# Reshaping a nanobody against a barstar-like protein

The surface covered by this nanobody was mostly helical, with a short loop at one edge and a mix of charged and hydrophobic side chains. It belonged to the target, a barstar (barnase inhibitor) domain-containing protein from Streptomyces. Every structure and outcome below was computed, with nothing measured at the bench.

Target sequence: MQTSTHSIRPLSASETVPASAKEILGTRCRTNIDLYAEWASVLGFPAWFGHNWTAFEDCLRTLADGSGPVTIVLRNAALLLEDEGPRELGVFLDILESNAFGLLLLDDSACDLGRLARRVTAAGFSLSALAEG

Starting nanobody: QVQLQESGGGLVQPGGSLRLSCAASGDISSWLRVGWYRQSPGKQRELVATILYNDYTSHVYSVKGRFTISRENAKNAWYLQMNSLKPEDTGVYYCHANVGPSSRSWGQGTQVTVSS

Folding the sequences together gives this model.
Amino acid sequence: MQTSTHSIRPLSASETVPASAKEILGTRCRTNIDLYAEWASVLGFPAWFGHNWTAFEDCLRTLADGSGPVTIVLRNAALLLEDEGPRELGVFLDILESNAFGLLLLDDSACDLGRLARRVTAAGFSLSALAEG
Amino acid sequence: QVQLQESGGGLVQPGGSLRLSCAASGDISSWLRVGWYRQSPGKQRELVATILYNDYTSHVYSVKGRFTISRENAKNAWYLQMNSLKPEDTGVYYCHANVGPSSRSWGQGTQVTVSS
Repeated sequence: MQTSTHSIRPLSASETVPASAKEILGTRCRTNIDLYAEWASVLGFPAWFGHNWTAFEDCLRTLADGSGPVTIVLRNAALLLEDEGPRELGVFLDILESNAFGLLLLDDSACDLGRLARRVTAAGFSLSALAEG
Repeated sequence: QVQLQESGGGLVQPGGSLRLSCAASGDISSWLRVGWYRQSPGKQRELVATILYNDYTSHVYSVKGRFTISRENAKNAWYLQMNSLKPEDTGVYYCHANVGPSSRSWGQGTQVTVSS
């Protein structure tokens, strides 16, 4: 299977969430500010974490260097940065892709994941390319 | 399709400096993110530094304090000032841009060699 910790993709119907996965709630990631807080809490970013994309990227790189690959599941994934424009979603995706950081996308509704997929395309990304890592 | 062209690579002694330039074929002022990657012999391509659309910059730990990324929107270019170069910095440096909808581009690379 070409899926690795580097891919950004929906969890397939035949997959289960790995027991080691860190779970991030899309309901807490609707804005960039909320996303910074949720990710910092779940992943244990240091107390001096500056709430901006550059600091977010720095913390992710530090985490990956220190503990190796981290499996992250985003629940309610359709809500990811839903209250932001495509530019913010694009920055988030670019940071993950540029740092070989993967993300499993979960949502109760295939329709809602379809909506997220359209937003990914509007942000300038290819969902199939992201899925391959 | 946007075209990117690197320049400024070369051979330099340890402790020396180089300035890499990336010239873009389009207006970069609205681009999402621009940056530099490098590929050392026997290793995968790795991120070095980036600039976001709001001018926030990020550098990997191994180059912080020594390398500085900057951009000049009027010239549709961005740069990597590399100071205090070490042999470990040897590699091919690529500029990269995330422009917008389904448009990401790589340069062809410029060789940087740091040897005593």

Numbering runs sequentially along each chain, without an antibody scheme. Each round made substitutions in the best nanobody so far, called the parent sequence.

## Round 1

The L52Y, G100L and P101G variant's predicted affinity rose far above that of the starting nanobody, which the model could not place reliably. Tyr52 in CDR2 rested against target Trp53, Thr54, Val91 and Ile95 and hydrogen-bonded to Glu57. In CDR3, Leu100 met target Pro86, Arg87 and Ala123, while Gly101 formed a backbone-to-backbone hydrogen bond with that alanine. Added hydrophobic surface and a freer backbone may both have helped. This variant became the parent sequence.

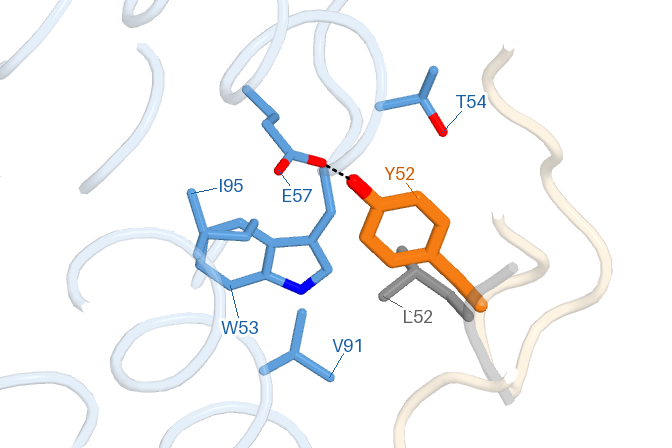
L52Y beside target Trp53, Thr54, Glu57, Val91 and Ile95, with the old side chain gray, the new one orange and the target's residues blue. In every panel, a dashed line is a polar contact in that particular model; only those that persist from model to model count as bonds in the text.

## Round 2

Per the model, R33W, S58V and L100I together severely impaired recognition of the target. No reliable pose remained, and the parent sequence was kept. Arg33 in CDR1 had formed salt bridges with target Glu57 and Asp94 and a hydrogen bond to Ser98. Neutral tryptophan cannot pair with those charges, a plausible cause, although the other substitutions may have contributed.

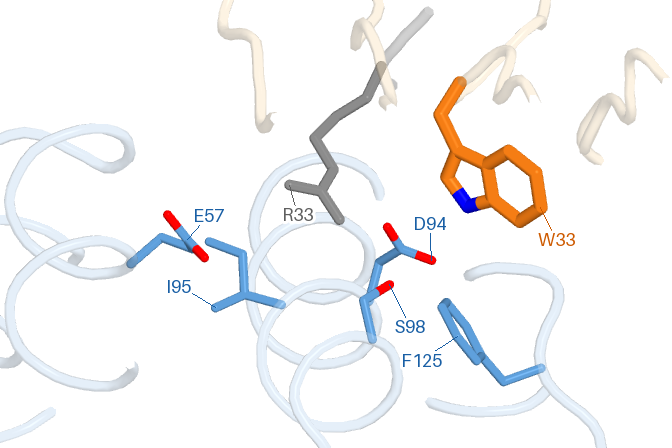
R33W near target Glu57, Asp94, Ile95 and Ser98.

## Round 3

W31D with Y52K greatly weakened predicted binding, and the pair was dropped. The model could no longer settle on a complex. Trp31 had bonded to target Arg87 through its backbone, so its ring may have mattered for shaping CDR1. The loss of Tyr52's packing was another possible cause.

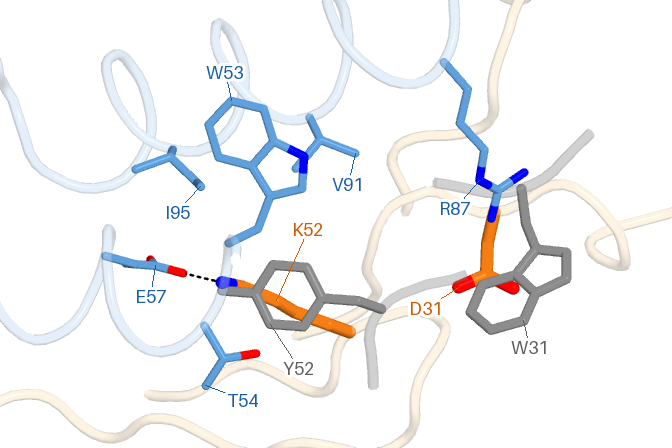
Y52K and W31D near target Trp53, Glu57, Arg87 and Val91.

## Round 4

S30T left the binder, by prediction, about as potent as the parent sequence. Serine and threonine alike only grazed target Arg87, so the extra methyl group apparently added little. Binder Ser29 lost a backbone hydrogen bond to that arginine at no evident cost. The substitution was not kept.

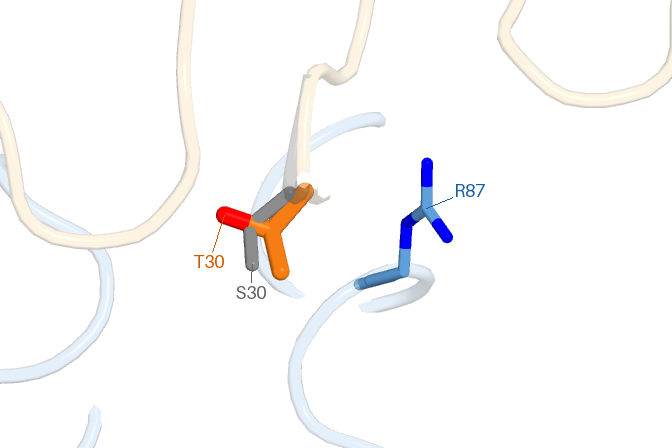
S30T beside target Arg87.

## Round 5

With Y56N, G101V and S102T, modelled affinity sank far below that of the parent sequence, which stayed in place. Binder Tyr56 had leaned on target Asn52, and Ser102 had brushed target Ala123 and Gly124. Valine may have denied CDR3 the shape needed for Gly101's backbone bond, but there was no dependable pose in which to check.

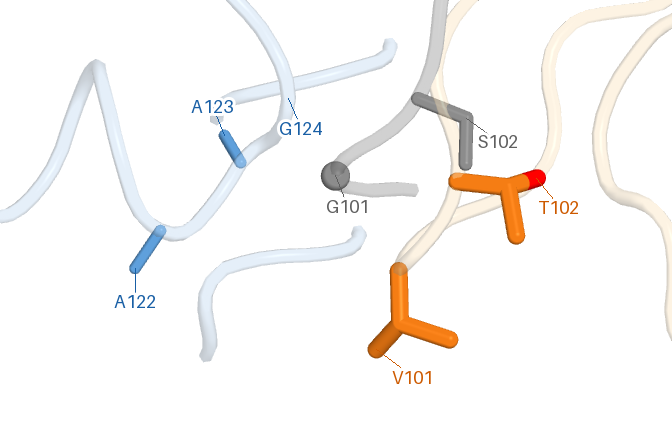
G101V and S102T near target Ala122, Ala123 and Gly124.

## Round 6

In the model, L32I, L100T and G101Q impaired recognition, and the set was discarded. Leu32 had covered target Arg87, Gly90 and Val91, whereas Ile32 met Gly90 and Asp94. Thr100 gave up leucine's contacts for target Gly124, and Gln101 lacked the backbone bond to target Ala123. Both loops seemed to have slipped from their footholds.

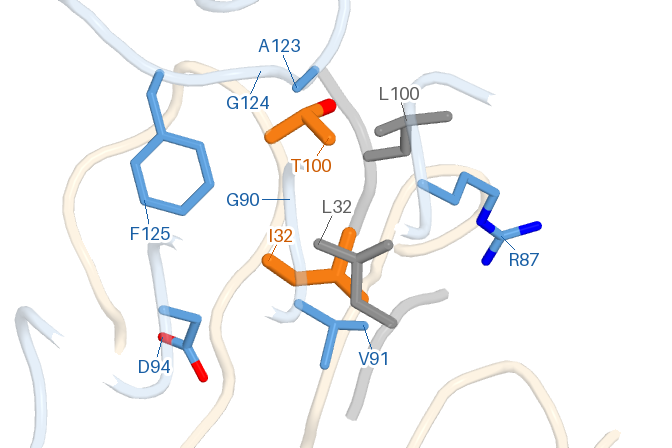
L32I and L100T near target Arg87, Gly90, Val91, Asp94, Ala123 and Gly124.

## Round 7

Y52R had little effect on computed binding. Arg52 traded much of tyrosine's packing for salt bridges with target Glu57 and Asp94 and a hydrogen bond to Ser98. However, the pose shifted, and binder Arg33 lost its own bridge to Glu57. The two arginines may have competed for the same acidic patch. The parent sequence retained Tyr52.

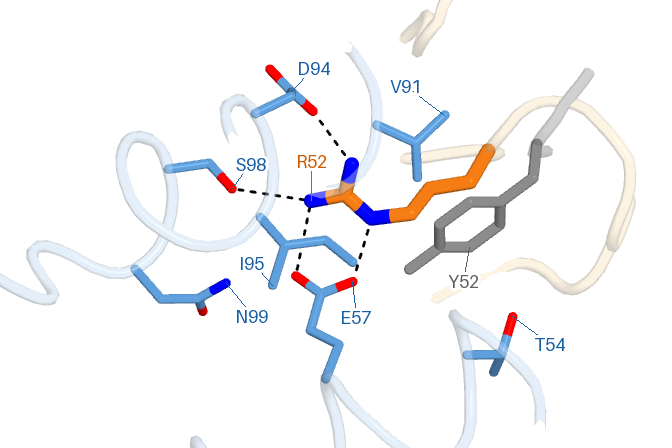
Y52R near target Glu57, Asp94, Ile95 and Ser98.

## Round 8

L32I, L100V and S102F were expected to make the binder less potent, and none was adopted. Two leucines that had flanked target Arg87 became β-branched residues, which carry their bulk nearer the backbone, while a lightly contacting serine became a large ring. With the pose uncertain, the contacts could not show which mattered.

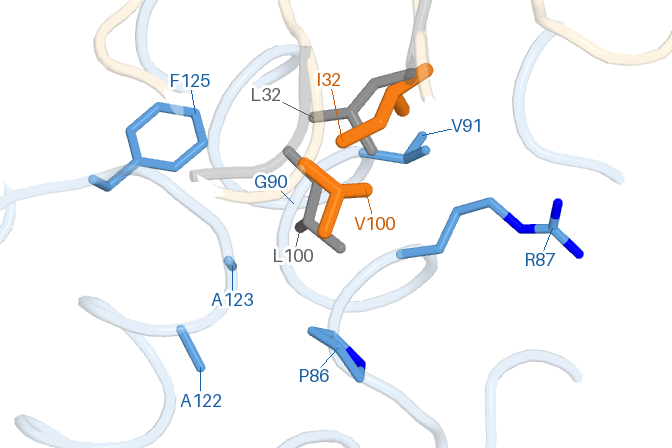
L32I and L100V near target Pro86, Arg87, Val91 and Ala123.

## Round 9

The Y53F, L100I and R104S variant's predicted affinity fell far below the parent sequence's, so it was set aside. It had no trustworthy pose. Phenylalanine lacked the hydroxyl with which binder Tyr53 could bond to target Glu88, and serine could not replace Arg104's salt bridges to target Asp94 and Glu97. Either loss, or the branching at position 100, could have been responsible.

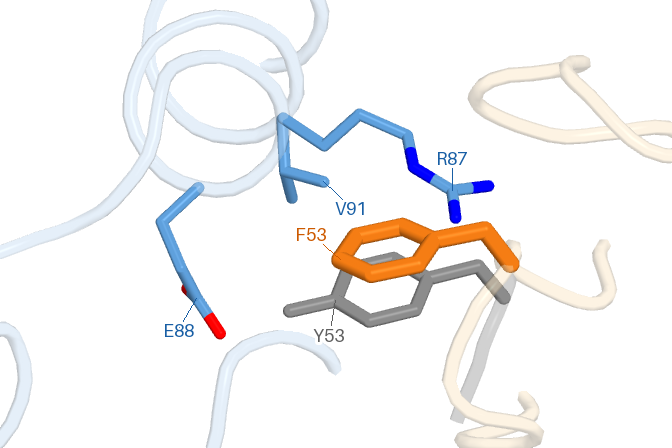
Y53F beside target Arg87, Glu88 and Val91.

## Round 10

Per the model, L100Y enhanced recognition of the target. Tyr100 preserved leucine's contacts with target Pro86, Arg87 and Ala123 and also reached Ala122. Its broad ring probably covered this patch more fully, an effect attributable to one substitution. The variant became the parent sequence.

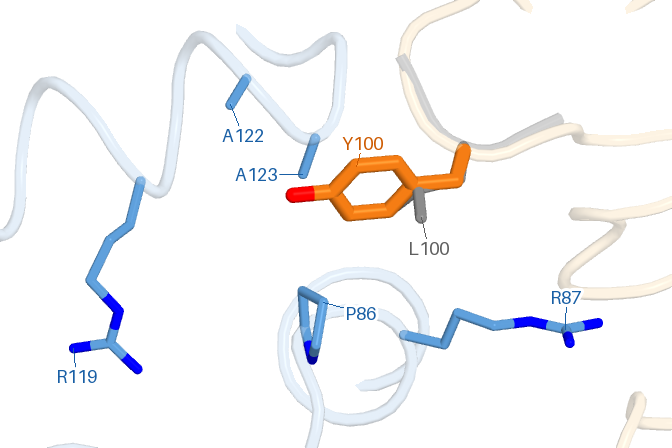
L100Y beside target Pro86, Arg87, Ala122 and Ala123.

## Round 11

S58R with Y100I weakened predicted binding, and the parent sequence stood. Binder Ser58 had scarcely reached the target, whereas Arg58 formed salt bridges with target Glu57 and Asp58. Ile100, though, retained only target Arg87 among tyrosine's partners. The lost packing seemingly outweighed the new charge pairs.

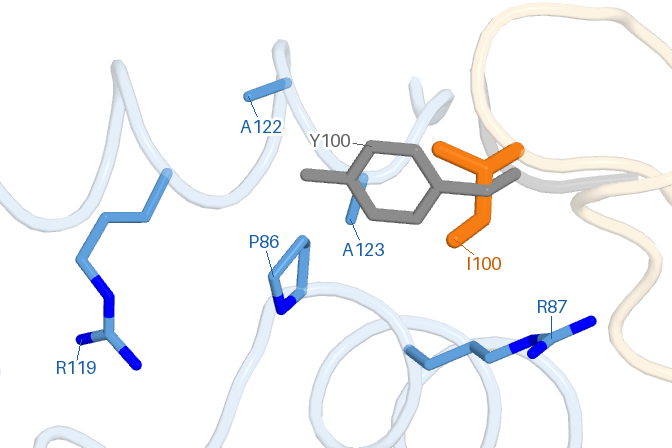
Y100I near target Pro86, Arg87, Ala122 and Ala123.

## Round 12

Y100F and G101V rendered the binder far less potent in the prediction, and both were rejected. No convincing pose emerged. Phenylalanine preserved the ring, so suspicion fell on replacing Gly101, the backbone partner of target Ala123, as in rounds 5 and 6. A role for tyrosine's hydroxyl could not be excluded.

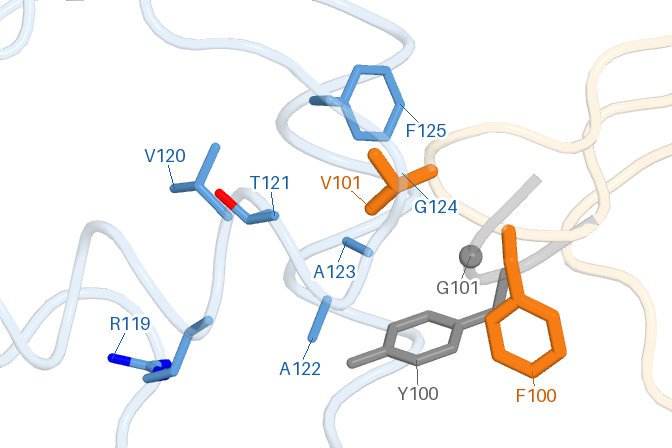
Y100F and G101V laid onto the earlier design's pose, near target Ala122, Ala123, Gly124 and Phe125.

## Round 13

For W31I, Y100L and S102G, computed affinity dropped far below that of the parent sequence, which was retained. The binder could not be placed with confidence. Leu100 had supported a pose before, and Ser102 only skimmed the target. That pointed tentatively to losing Trp31, whose backbone had held target Arg87.

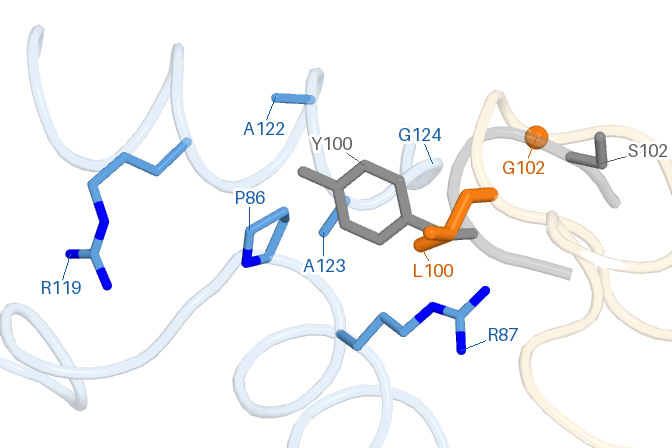
Y100L and S102G near target Pro86, Arg87, Ala123 and Gly124.

## Round 14

According to the model, N98R with S102G enhanced recognition. Binder Asn98 had contacted only target Asp94. The longer, charged Arg98 formed salt bridges with target Asp94 and Glu97, lay against Phe125 and hydrogen-bonded to the Gly124 backbone. Gly102 remained as peripheral as serine, making arginine the likelier contributor, though it was not tested alone. Both entered the parent sequence.

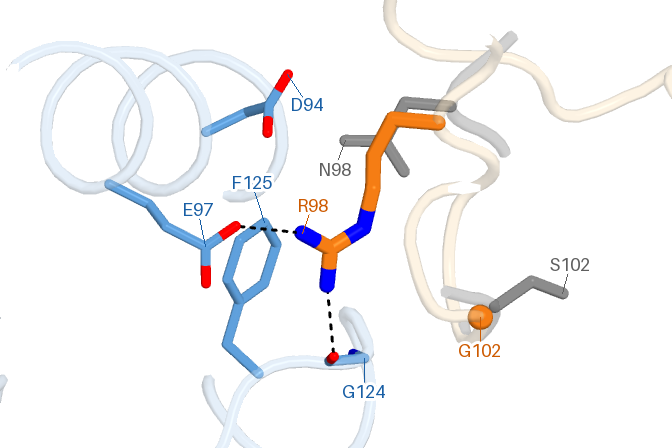
N98R and S102G near target Asp94, Glu97, Gly124 and Phe125.

## Round 15

S30Y, Y52V and Y56L improved predicted binding and were carried forward together. Tyr30 packed against target Arg87, which serine had only grazed. Val52 retained just target Trp53 and Val91, and Leu56 lost tyrosine's contact with target Asn52. Elsewhere, binder Leu47 reached target Arg61, binder Asn54 bonded to target Glu88, and binder Arg33 gained packing on target Val91 while losing some on Asp94. A smaller CDR2 may have let the binder settle differently.

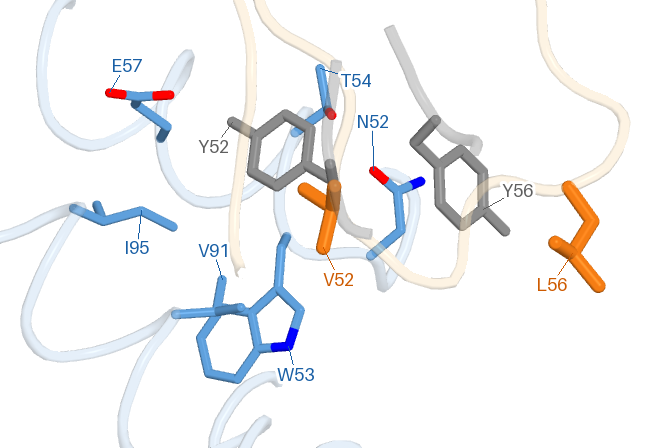
Y52V and Y56L near target Asn52, Trp53, Glu57 and Val91.

## Round 16

Y53E was predicted to make the binder much less potent, and it was not kept. Binder Tyr53 had packed against target Arg87, Glu88 and Val91 and hydrogen-bonded to Glu88. Glutamate gained a salt bridge to Arg87 but lost the other partners, and Trp31's backbone bond disappeared too. Removing the ring and placing a negative charge near target Glu88 probably cost more than the bridge returned.

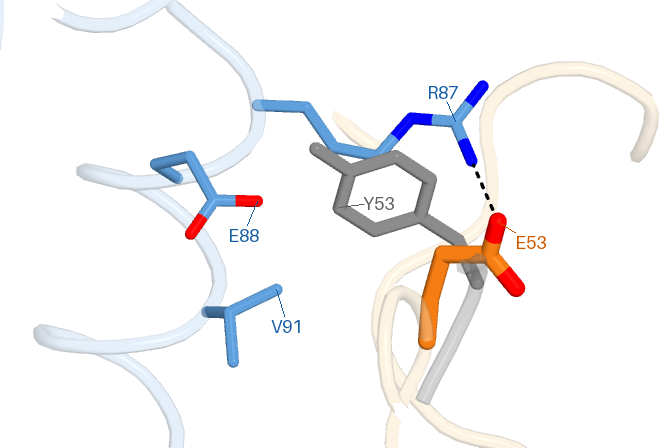
Y53E beside target Arg87, Glu88 and Val91.

## Round 17

The R33T and G102A variant's modelled affinity sank below the parent sequence's, and it was discarded. Thr33 managed a hydrogen bond to target Asp94 but lost arginine's salt bridges and its packing on target Val91 and Ile95. Ala102 made the same faint contacts as glycine, so the shorter, uncharged residue at position 33 was the likelier cause.

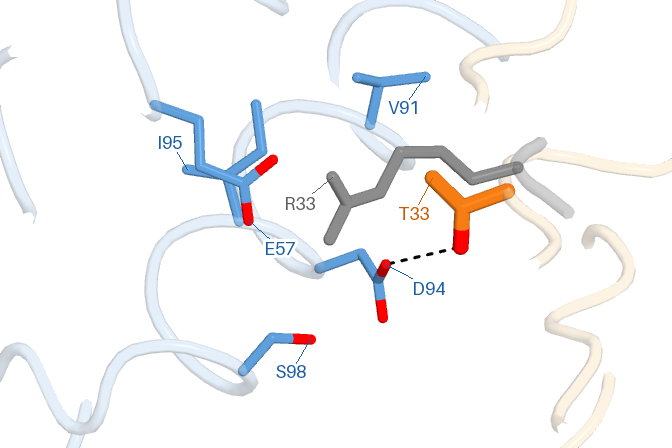
R33T near target Glu57, Val91, Asp94, Ile95 and Ser98.

## What the target favored

The best design came from round 15. It had a confidently modelled interface and far better predicted binding than the start.

Final nanobody: QVQLQESGGGLVQPGGSLRLSCAASGDISYWLRVGWYRQSPGKQRELVATIVYNDLTSHVYSVKGRFTISRENAKNAWYLQMNSLKPEDTGVYYCHARVYGGSRSWGQGTQVTVSS

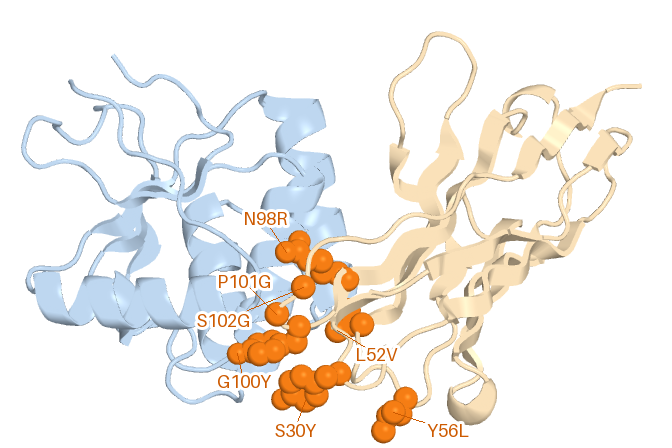
The final complex, with the target pale blue, the binder pale orange and side chains that differ from the start shown as orange spheres.

The predictions favored long, positive side chains at binder positions 33, 98 and 104, facing target Glu57, Asp94 and Glu97. Around target Arg87 they favored broad packing from binder Tyr30, Leu32, Tyr53 and Tyr100, with binder Tyr53 and Asn54 also bonding to target Glu88. Binder Trp31 and Gly101 supplied backbone hydrogen bonds, and every variant replacing either fared worse, although always alongside other substitutions. Position 52 was more tolerant, accepting tyrosine, arginine or valine.

The clearest thing to avoid was glutamate at binder position 53. Variants with β-branched residues at 32 or 100, or without arginine at 33 or 104, were also disfavored, though only in combinations. New salt bridges did not improve predicted binding when they came at the expense of established packing.